# Tuning a minibinder against a Prevotella Spi domain

The most distinctive residue at this site was a phenylalanine on a target helix, with leucines and acidic side chains for neighbors. The target was the Spi protease inhibitor domain-containing protein from Prevotella sp. 885, possibly just one domain of it, and the binder was a 92-residue helical miniprotein. All structures and binding changes here came from computation, with nothing measured at the bench.

Target sequence: MVVSLFFRKFAAKIRLMQVSKKILNFVSENLGSAYSVSPIGEMDGDSCFSAYIKNEKTGFPVALVLDSNGKITDFEGFLALDVIASFKKN

Starting binder: SRKEKLLYEANRLYKLIKNSKDKKEKLEYNLEYAKTRAKFFKAENVYSDEVTDDWYKQMTDWIKKGLKATPEEIKEVFEKLDELIRKLHALN

In silico complex, binder last:
């Protein structure tokens, strides 16, 4: 039981790291290394993130949606703001 | 949900606008984008119907200009359409 619970939590952590790595690789490859990523919630069950340049007060963030198949959809400009705003209005 | 479907559709159309090389195709995508965003704005009460309808009229007016535009004029048309796409959030 204790060993099984430990491996389950360890496996879950590896899965979360893998999802984060997918997003981080996408951001590094398509946006640049200056971007920071934050989770913002779910959209139709898919994990959503915002990407923005640290210490940059101008420009628009990018919204990213990761589906269960590993496909990442990016939203830019004002569409990204609409995606992000949808999570703030709960 | 309808809100999320409208956001996905608008995003799809925006990418088609950016990637299209054909004048008529690009104008058609701008029209479908304008329809999709207007539905979202009204469904979510983002702006009054008057504000949304005025923006939509400006989009369609420039699209009509684009259909008749010379190669020299079309760059300005697409710049104005892109400006309109970005402008509405500034009124928020």
């Amino acid at each position: 039981m204790v060993v099984s619970l430990f491996f389950r939590k360890f496996a879950a952590k590896i899965r979360l790291m893998q999802v984060s790595k997918k997003i981080l690789n996408f951001v590094s490859e398509n946006l640049g290394s200056a971007y920071s990523v934050s989770p913002i919630g779910e959209m139709d069950g898919d994990s959503c993130f915002s990407a923005y340049i640290k210490n940059e007060k101008t420009g628009f963030p990018v919204a990213l949606v990761l589906d269960s198949n590993g496909k990442i959809t990016d939203f830019e400009g004002f569409l990204a703001l609409d995606v992000i705003a949808s999570f703030k209005k709960n | 949900s309808r809100k999320e479907k409208l956001l996905y559709e608008a995003n799809r159309l925006y990418k088609l606008i950016k990637n299209s090389k054909d004048k008529k195709e690009k104008l058609e995508y701008n029209l479908e984008y304008a329809k999709t965003r207007a539905k979202f704005f009204k469904a979510e009460n983002v702006y009054s119907d008057e504000v949304t309808d005025d923006w939509y009229k400006q989009m369609t007016d420039w699209i009509k200009k684009g259909l008749k535009a010379t190669p020299e004029e079309i760059k300005e048309v697409f710049e104005k359409l892109d400006e309109l796409i970005r402008k509405l959030h500034a009124l928020n």

Each round mutated the best design so far, called the reference. Residues are the binder's unless marked as the target's.

## Helix 1 and the target's strands

Round 1 put Y8L, N11Y and K15Y into helix 1 of the starting binder, which could not be placed reliably on the target. This trio vs. the reference: weaker predicted binding. The mutant's placement was also uncertain, so no contacts explained the result.

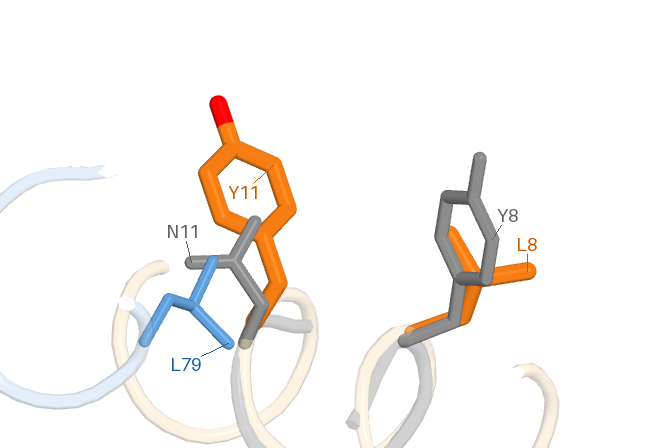
N11Y and Y8L near target L79, with the old binder laid onto the new pose, old side chains gray, new ones orange and target residues blue. Throughout, dashed lines are the polar contacts of just the one model drawn; the text follows the consensus of the predictions, so the two can differ.

Round 2 combined L7P and Y14L in helix 1 with A90I in helix 4, again with no dependable contacts to start from. As for this set, it was modelled to bind more loosely. No clear pose emerged. Proline may have disrupted the helix, but it was not tested alone.

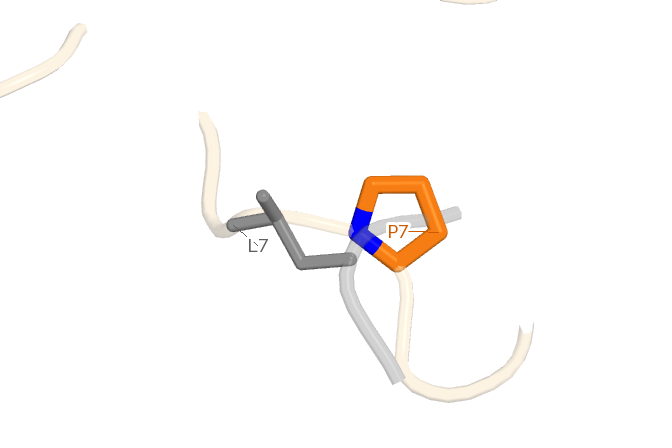
L7P, with the old binder laid onto the new pose and no target residue close enough to draw.

Round 3 tried E4L, at a glutamate near the start of helix 1 whose partners were unknown. With E4L installed, the design was predicted to be a far superior binder, and it became the reference. The complex now had a defined pose, with L4 nestled against target M43, D44, D46 and V65 and its backbone hydrogen-bonded to target D44. Glutamate had probably been repelled by those aspartates, whereas leucine could cover the nonpolar surface beside them.

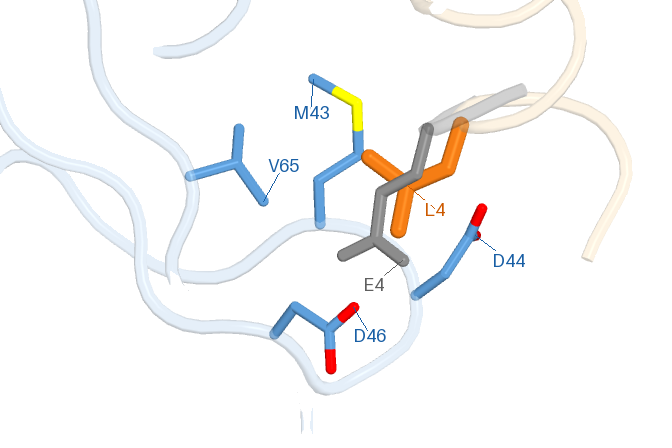
E4L among target M43, D44, D46 and V65, with the old binder superimposed on the new pose.

## The hydrophobic center and target F78

Round 4 paired L7F with I85L. L7 had rested against target M43, F75, L79 and V83, and I85 in helix 4 against target F78. Against the reference, the pair was predicted to lose heavily on binding. F7 traded target L79 for target D82, L85 had no lasting contact, and K3 lost its backbone hydrogen bond to target D44. The ring may have been too bulky to let helix 1 settle.

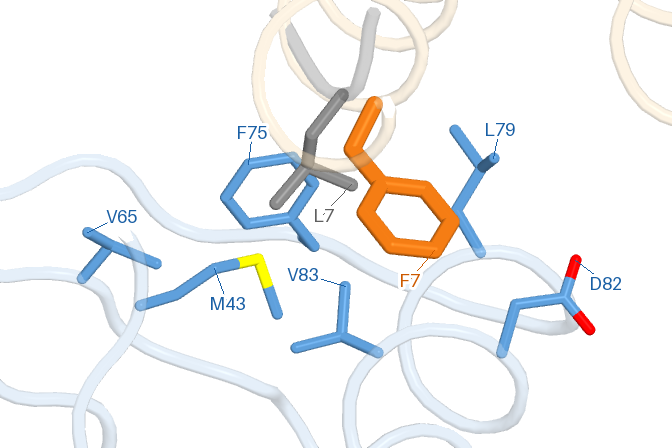
L7F among target M43, V65, F75, L79, D82 and V83.

Round 5 made I85F alone, changing the isoleucine that touched target F78. I85F vs. the reference: weaker, by prediction. F85 still met the same target ring, so the contacts offered no clear cause.

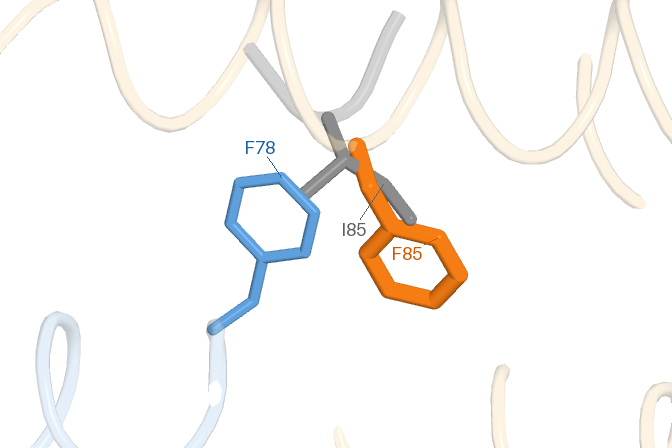
I85F beside target F78.

Round 6 tried I85L alone at that same contact with target F78. Regarding this mutation, computed binding was about the same as the reference's, and isoleucine stayed. Leucine preserved the contact at a similar size. The tie pointed to L7F as the likely main cost in round 4.

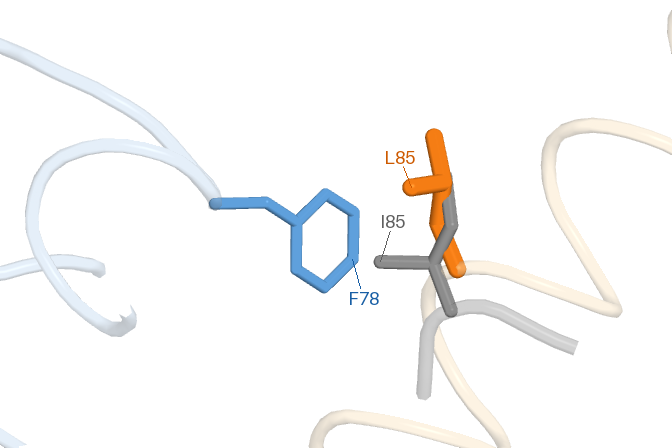
I85L beside target F78.

Round 7 introduced F40N in helix 2, where the phenylalanine had lain against target M43 and D82. With F40N in place, the design was modelled as a far inferior binder. N40 had no consistent partner, the pose shifted, and both K3 and L4 lost their backbone hydrogen bonds to target D44. The ring probably braced the arrangement that held helix 1 in position.

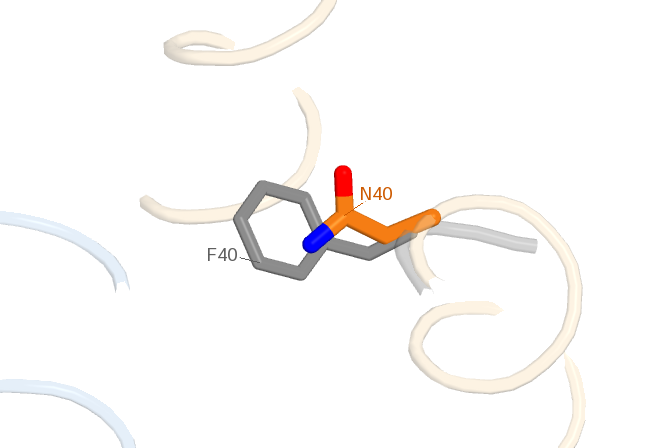
F40N, with the old binder laid onto the new pose and no target residue within drawing range.

Round 8 used L7V to shorten the leucine lying among target M43, F75, L79 and V83. Against the reference, L7V was expected to lose on binding. Valine still reached target F75 and V83 but missed the others. Together with round 4, this suggested a site sized for leucine.

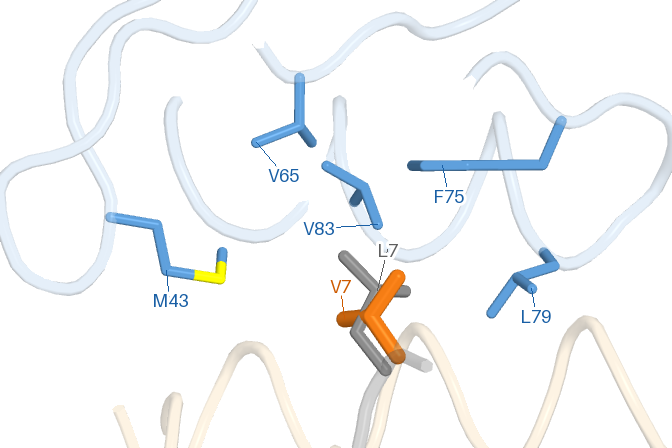
L7V among target M43, V65, F75, L79 and V83.

## Around target D82 and the D44 loop

Round 9 combined R37N in helix 2 with L84I in helix 4. R37 had formed a salt bridge with target D82, while L84 had no regular target contact. The pair vs. the reference: stronger predicted binding, so both were carried forward. N37 only grazed target L79, and I84 still had no regular partner. Y47 gained a hydrogen bond to target D82, while Y14 lost one to target E76. These changes did not clearly explain the gain, and neither mutation could be credited alone.

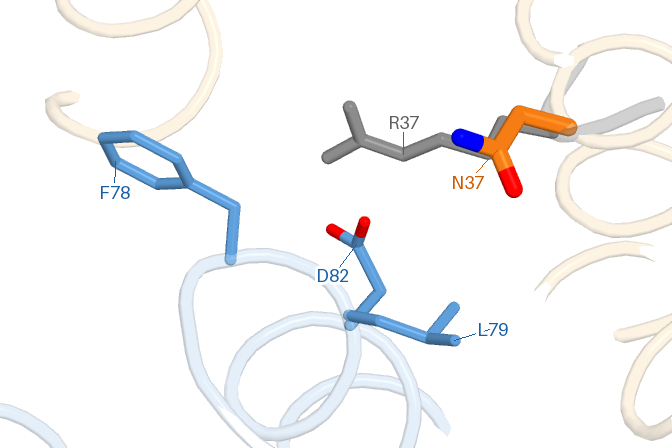
R37N near target F78, L79 and D82.

Round 10 made L4M and S48P. L4 had touched target M43, D44, D46 and V65, whereas S48 sat in a loop without a steady partner. As for this pair, it was predicted to bind much more loosely. M4 kept target M43 and V65 and reached target F87, but the backbone bonds from positions 3 and 4 to target D44 disappeared. Methionine's length may have displaced the helix, although the proline could also have contributed.

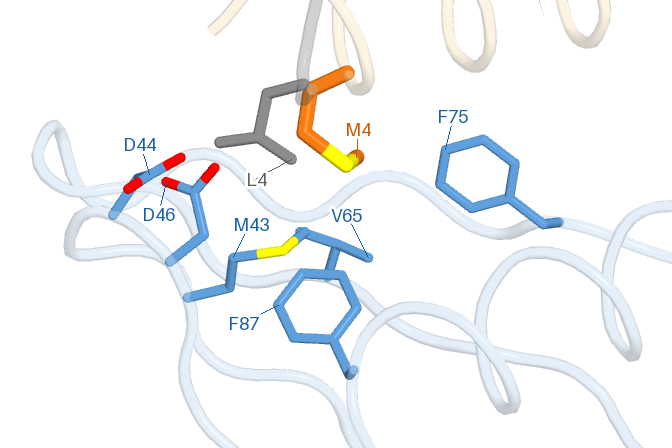
L4M among target M43, D44, D46, V65, F75 and F87.

Round 11 joined V46I with H89F. The loop residue V46 had touched target D82 and S86. H89, in helix 4, had lain against target F78, L81 and D82, hydrogen-bonding to the last. With both installed, the design was computed to be a far inferior binder. It no longer had a reliable pose. Losing histidine's hydrogen bond was a plausible cause, but it could not be separated from the loop mutation.

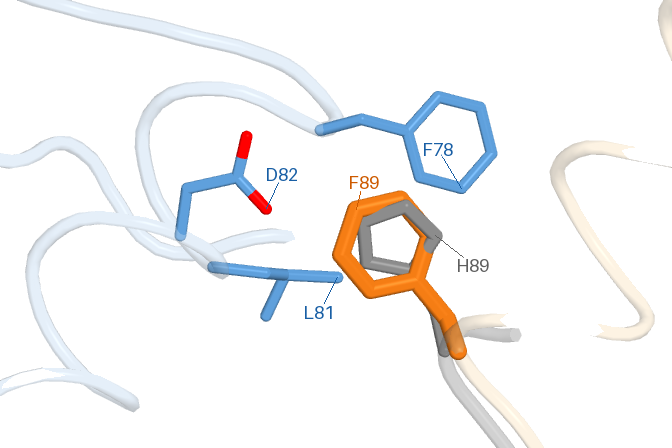
H89F near target F78, L81 and D82.

Round 12 tried Y8R and H89R, replacing that same histidine and a tyrosine that leaned on target T73 and F75. Against the reference, the arginines were predicted to lose by a wide margin. R8 formed a salt bridge with target D46, and R89 formed one with target D82 while still touching target F78. However, the tyrosine's packing was gone, as were the K3 and L4 backbone bonds to target D44. The new charge pairs apparently could not make up for the poorer fit.

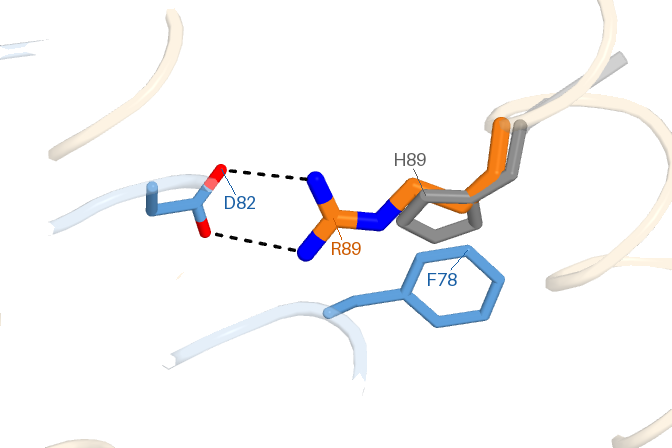
H89R near target F78 and D82, with the old binder overlaid on the new pose.

Round 13 paired L7I, at the leucine touching target M43, F75, L79 and V83, with H89M, at the histidine bonded to target D82. This pair vs. the reference: far weaker in the prediction. No trustworthy pose remained to explain why. Isoleucine's different branching and methionine's lack of a hydrogen-bond donor were both possible causes.

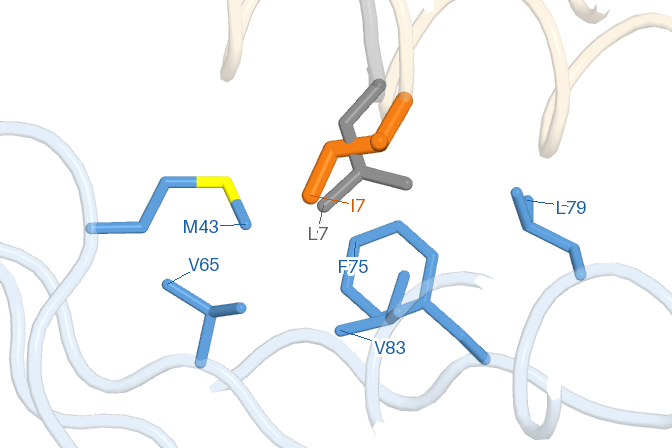
L7I near target M43, V65, F75, L79 and V83.

## Helix 2, its loop and the interface rim

Round 14 brought together N37R, E44A and I85D. N37 had brushed target L79, E44 in helix 2 had contacted target M43 and S86, and I85 had met target F78. Regarding this trio, binding was modelled as tighter, and it became the reference. R37 regained its salt bridge to target D82, A44 only skimmed target S86, and D85 stayed against target F78. F40 reached target S86, V46 reached target A85, and the Y14 hydrogen bond returned as the Y47 one went. Trimming E44 may have let its neighbors sit closer to this acidic target, though no variant isolated that effect.

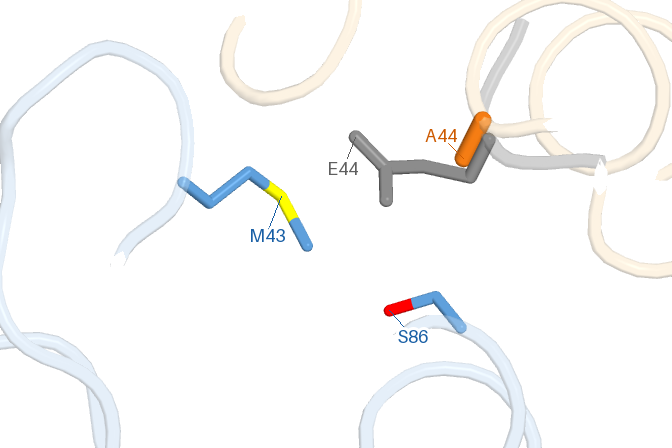
E44A near target M43 and S86.

Round 15 made F41Y in helix 2 and D85F in helix 4, at residues touching target D82 and F78, respectively. With these in place, the design was expected to be a far inferior binder. Y41 added a hydrogen bond to target D82, but F85 hardly reached target F78. L7 also lost target M43, and N11 lost its bond to the backbone of target D74. Phenylalanine at position 85 had fared poorly alone, so it plausibly bore part of the cost.

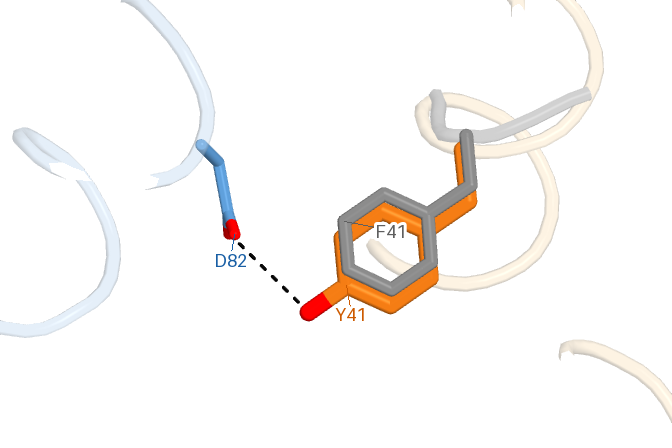
F41Y beside target D82.

Round 16 tested V46N, at the loop valine that now rested on target A85 and S86. Against the reference, V46N was predicted to roughly tie on binding, and valine stayed. N46 kept those contacts and hydrogen-bonded to the backbone of target D82, while N92 lost touch with target K88. The new bond may merely have replaced one to water.

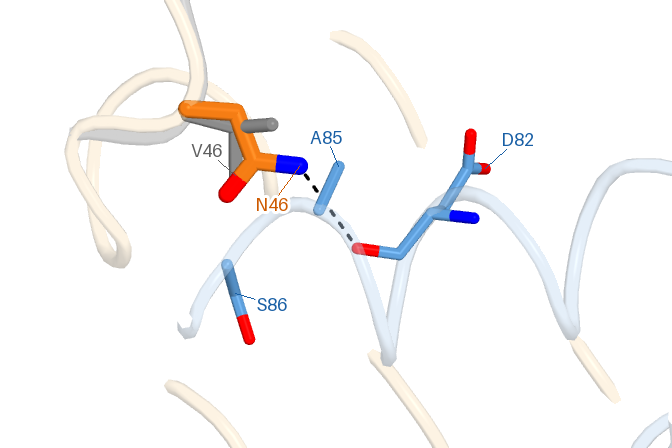
V46N near target D82, A85 and S86.

Round 17 combined L4N, H89K and N92W. L4 had covered the patch around target M43 and V65, H89 had bonded to target D82, and the terminal N92 had touched target K88. The trio vs. the reference: weaker computed binding. N4 hydrogen-bonded to target M43, D44 and D46 but lost target V65. K89 formed a salt bridge with target D82, and W92 spread over target L81, A85 and K88. Lost nonpolar packing at position 4, along with R2's lost backbone bond to target D44, may have outweighed these additions, but the mutations were not tested separately.

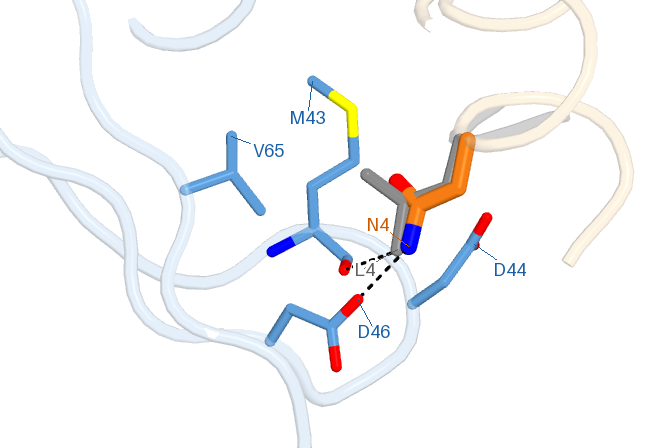
L4N among target M43, D44, D46 and V65.

Round 18 tried R37F and R86W. R37 had paired with target D82, and R86 in helix 4 had lain against target F78. As for these aromatics, they were predicted to make binding much looser. F37 touched target L79 and D82, and W86 touched target F60 and F78. The salt bridge was gone, and A10, F40 and V46 all lost some packing. Since round 9 had tolerated losing that bridge, crowding by the rings seemed a likelier cause.

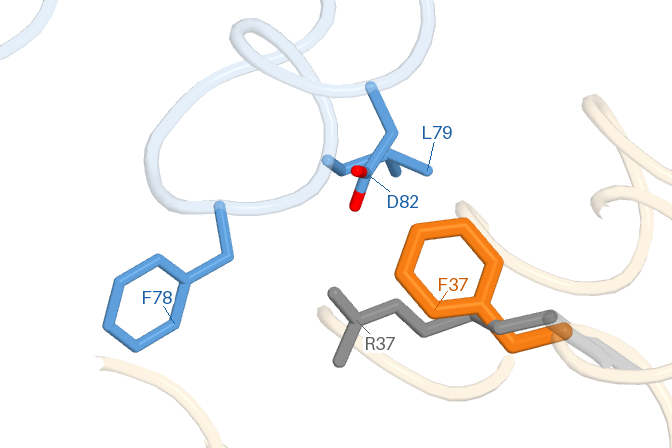
R37F near target F78, L79 and D82.

Round 19 made V46Q, again at the valine on target A85 and S86. With V46Q installed, the design was modelled as a roughly equivalent binder, and the reference stood. Q46 hydrogen-bonded to the backbone of target A85 and S86, and its own backbone bonded to target N90. Meanwhile R2 lost its bond to target D44, and N92 its contact with target K88, so gains and losses may have cancelled.

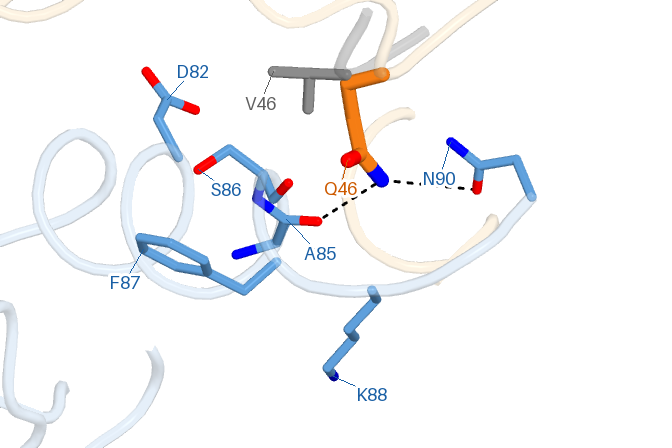
V46Q near target D82, A85, S86, F87, K88 and N90.

## The whole interface

The best design overall came from round 14. It carried E4L, E44A, L84I and I85D, with position 37 back at its original arginine. It had a confidently modelled interface and was predicted to bind far better than the start.

Final binder: SRKLKLLYEANRLYKLIKNSKDKKEKLEYNLEYAKTRAKFFKAANVYSDEVTDDWYKQMTDWIKKGLKATPEEIKEVFEKLDEIDRKLHALN

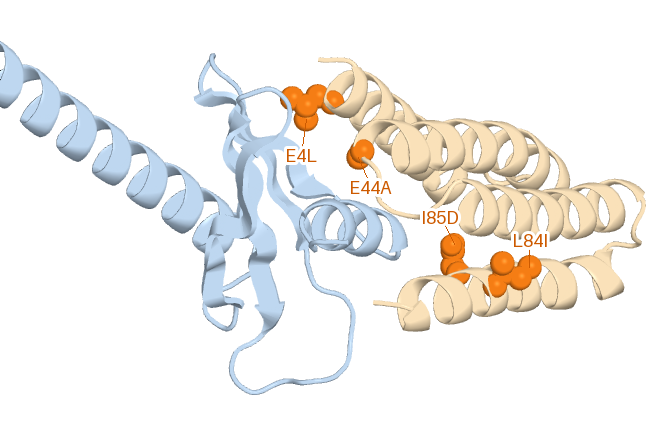
The final complex, with the target pale blue, the binder pale orange and the side chains that differ from the start shown as orange spheres.

The predictions favored closely fitted nonpolar side chains around target M43: leucine at binder positions 4 and 7 and phenylalanine at 40, each supported by a single mutation. Beside them, the backbone of the binder's N-terminus hydrogen-bonded to target D44, and several of the largest predicted losses disturbed that anchor.

Around target D82, the favored design used R37 for a salt bridge and H89 for both packing and a hydrogen bond. Every replacement of H89 fared worse, though always alongside other mutations, while asparagine at 37 appeared in an improved design. Helix 4 covered target F78, with isoleucine, leucine or, in combination, aspartate acceptable at position 85. Loop position 46 took valine, asparagine or glutamine about equally well.

The predictions argued against an acid at position 4, a smaller or bulkier residue at 7, a small polar residue at 40 and phenylalanine at 85. They did not reward extra hydrogen bonds or salt bridges that came at the expense of the central packing.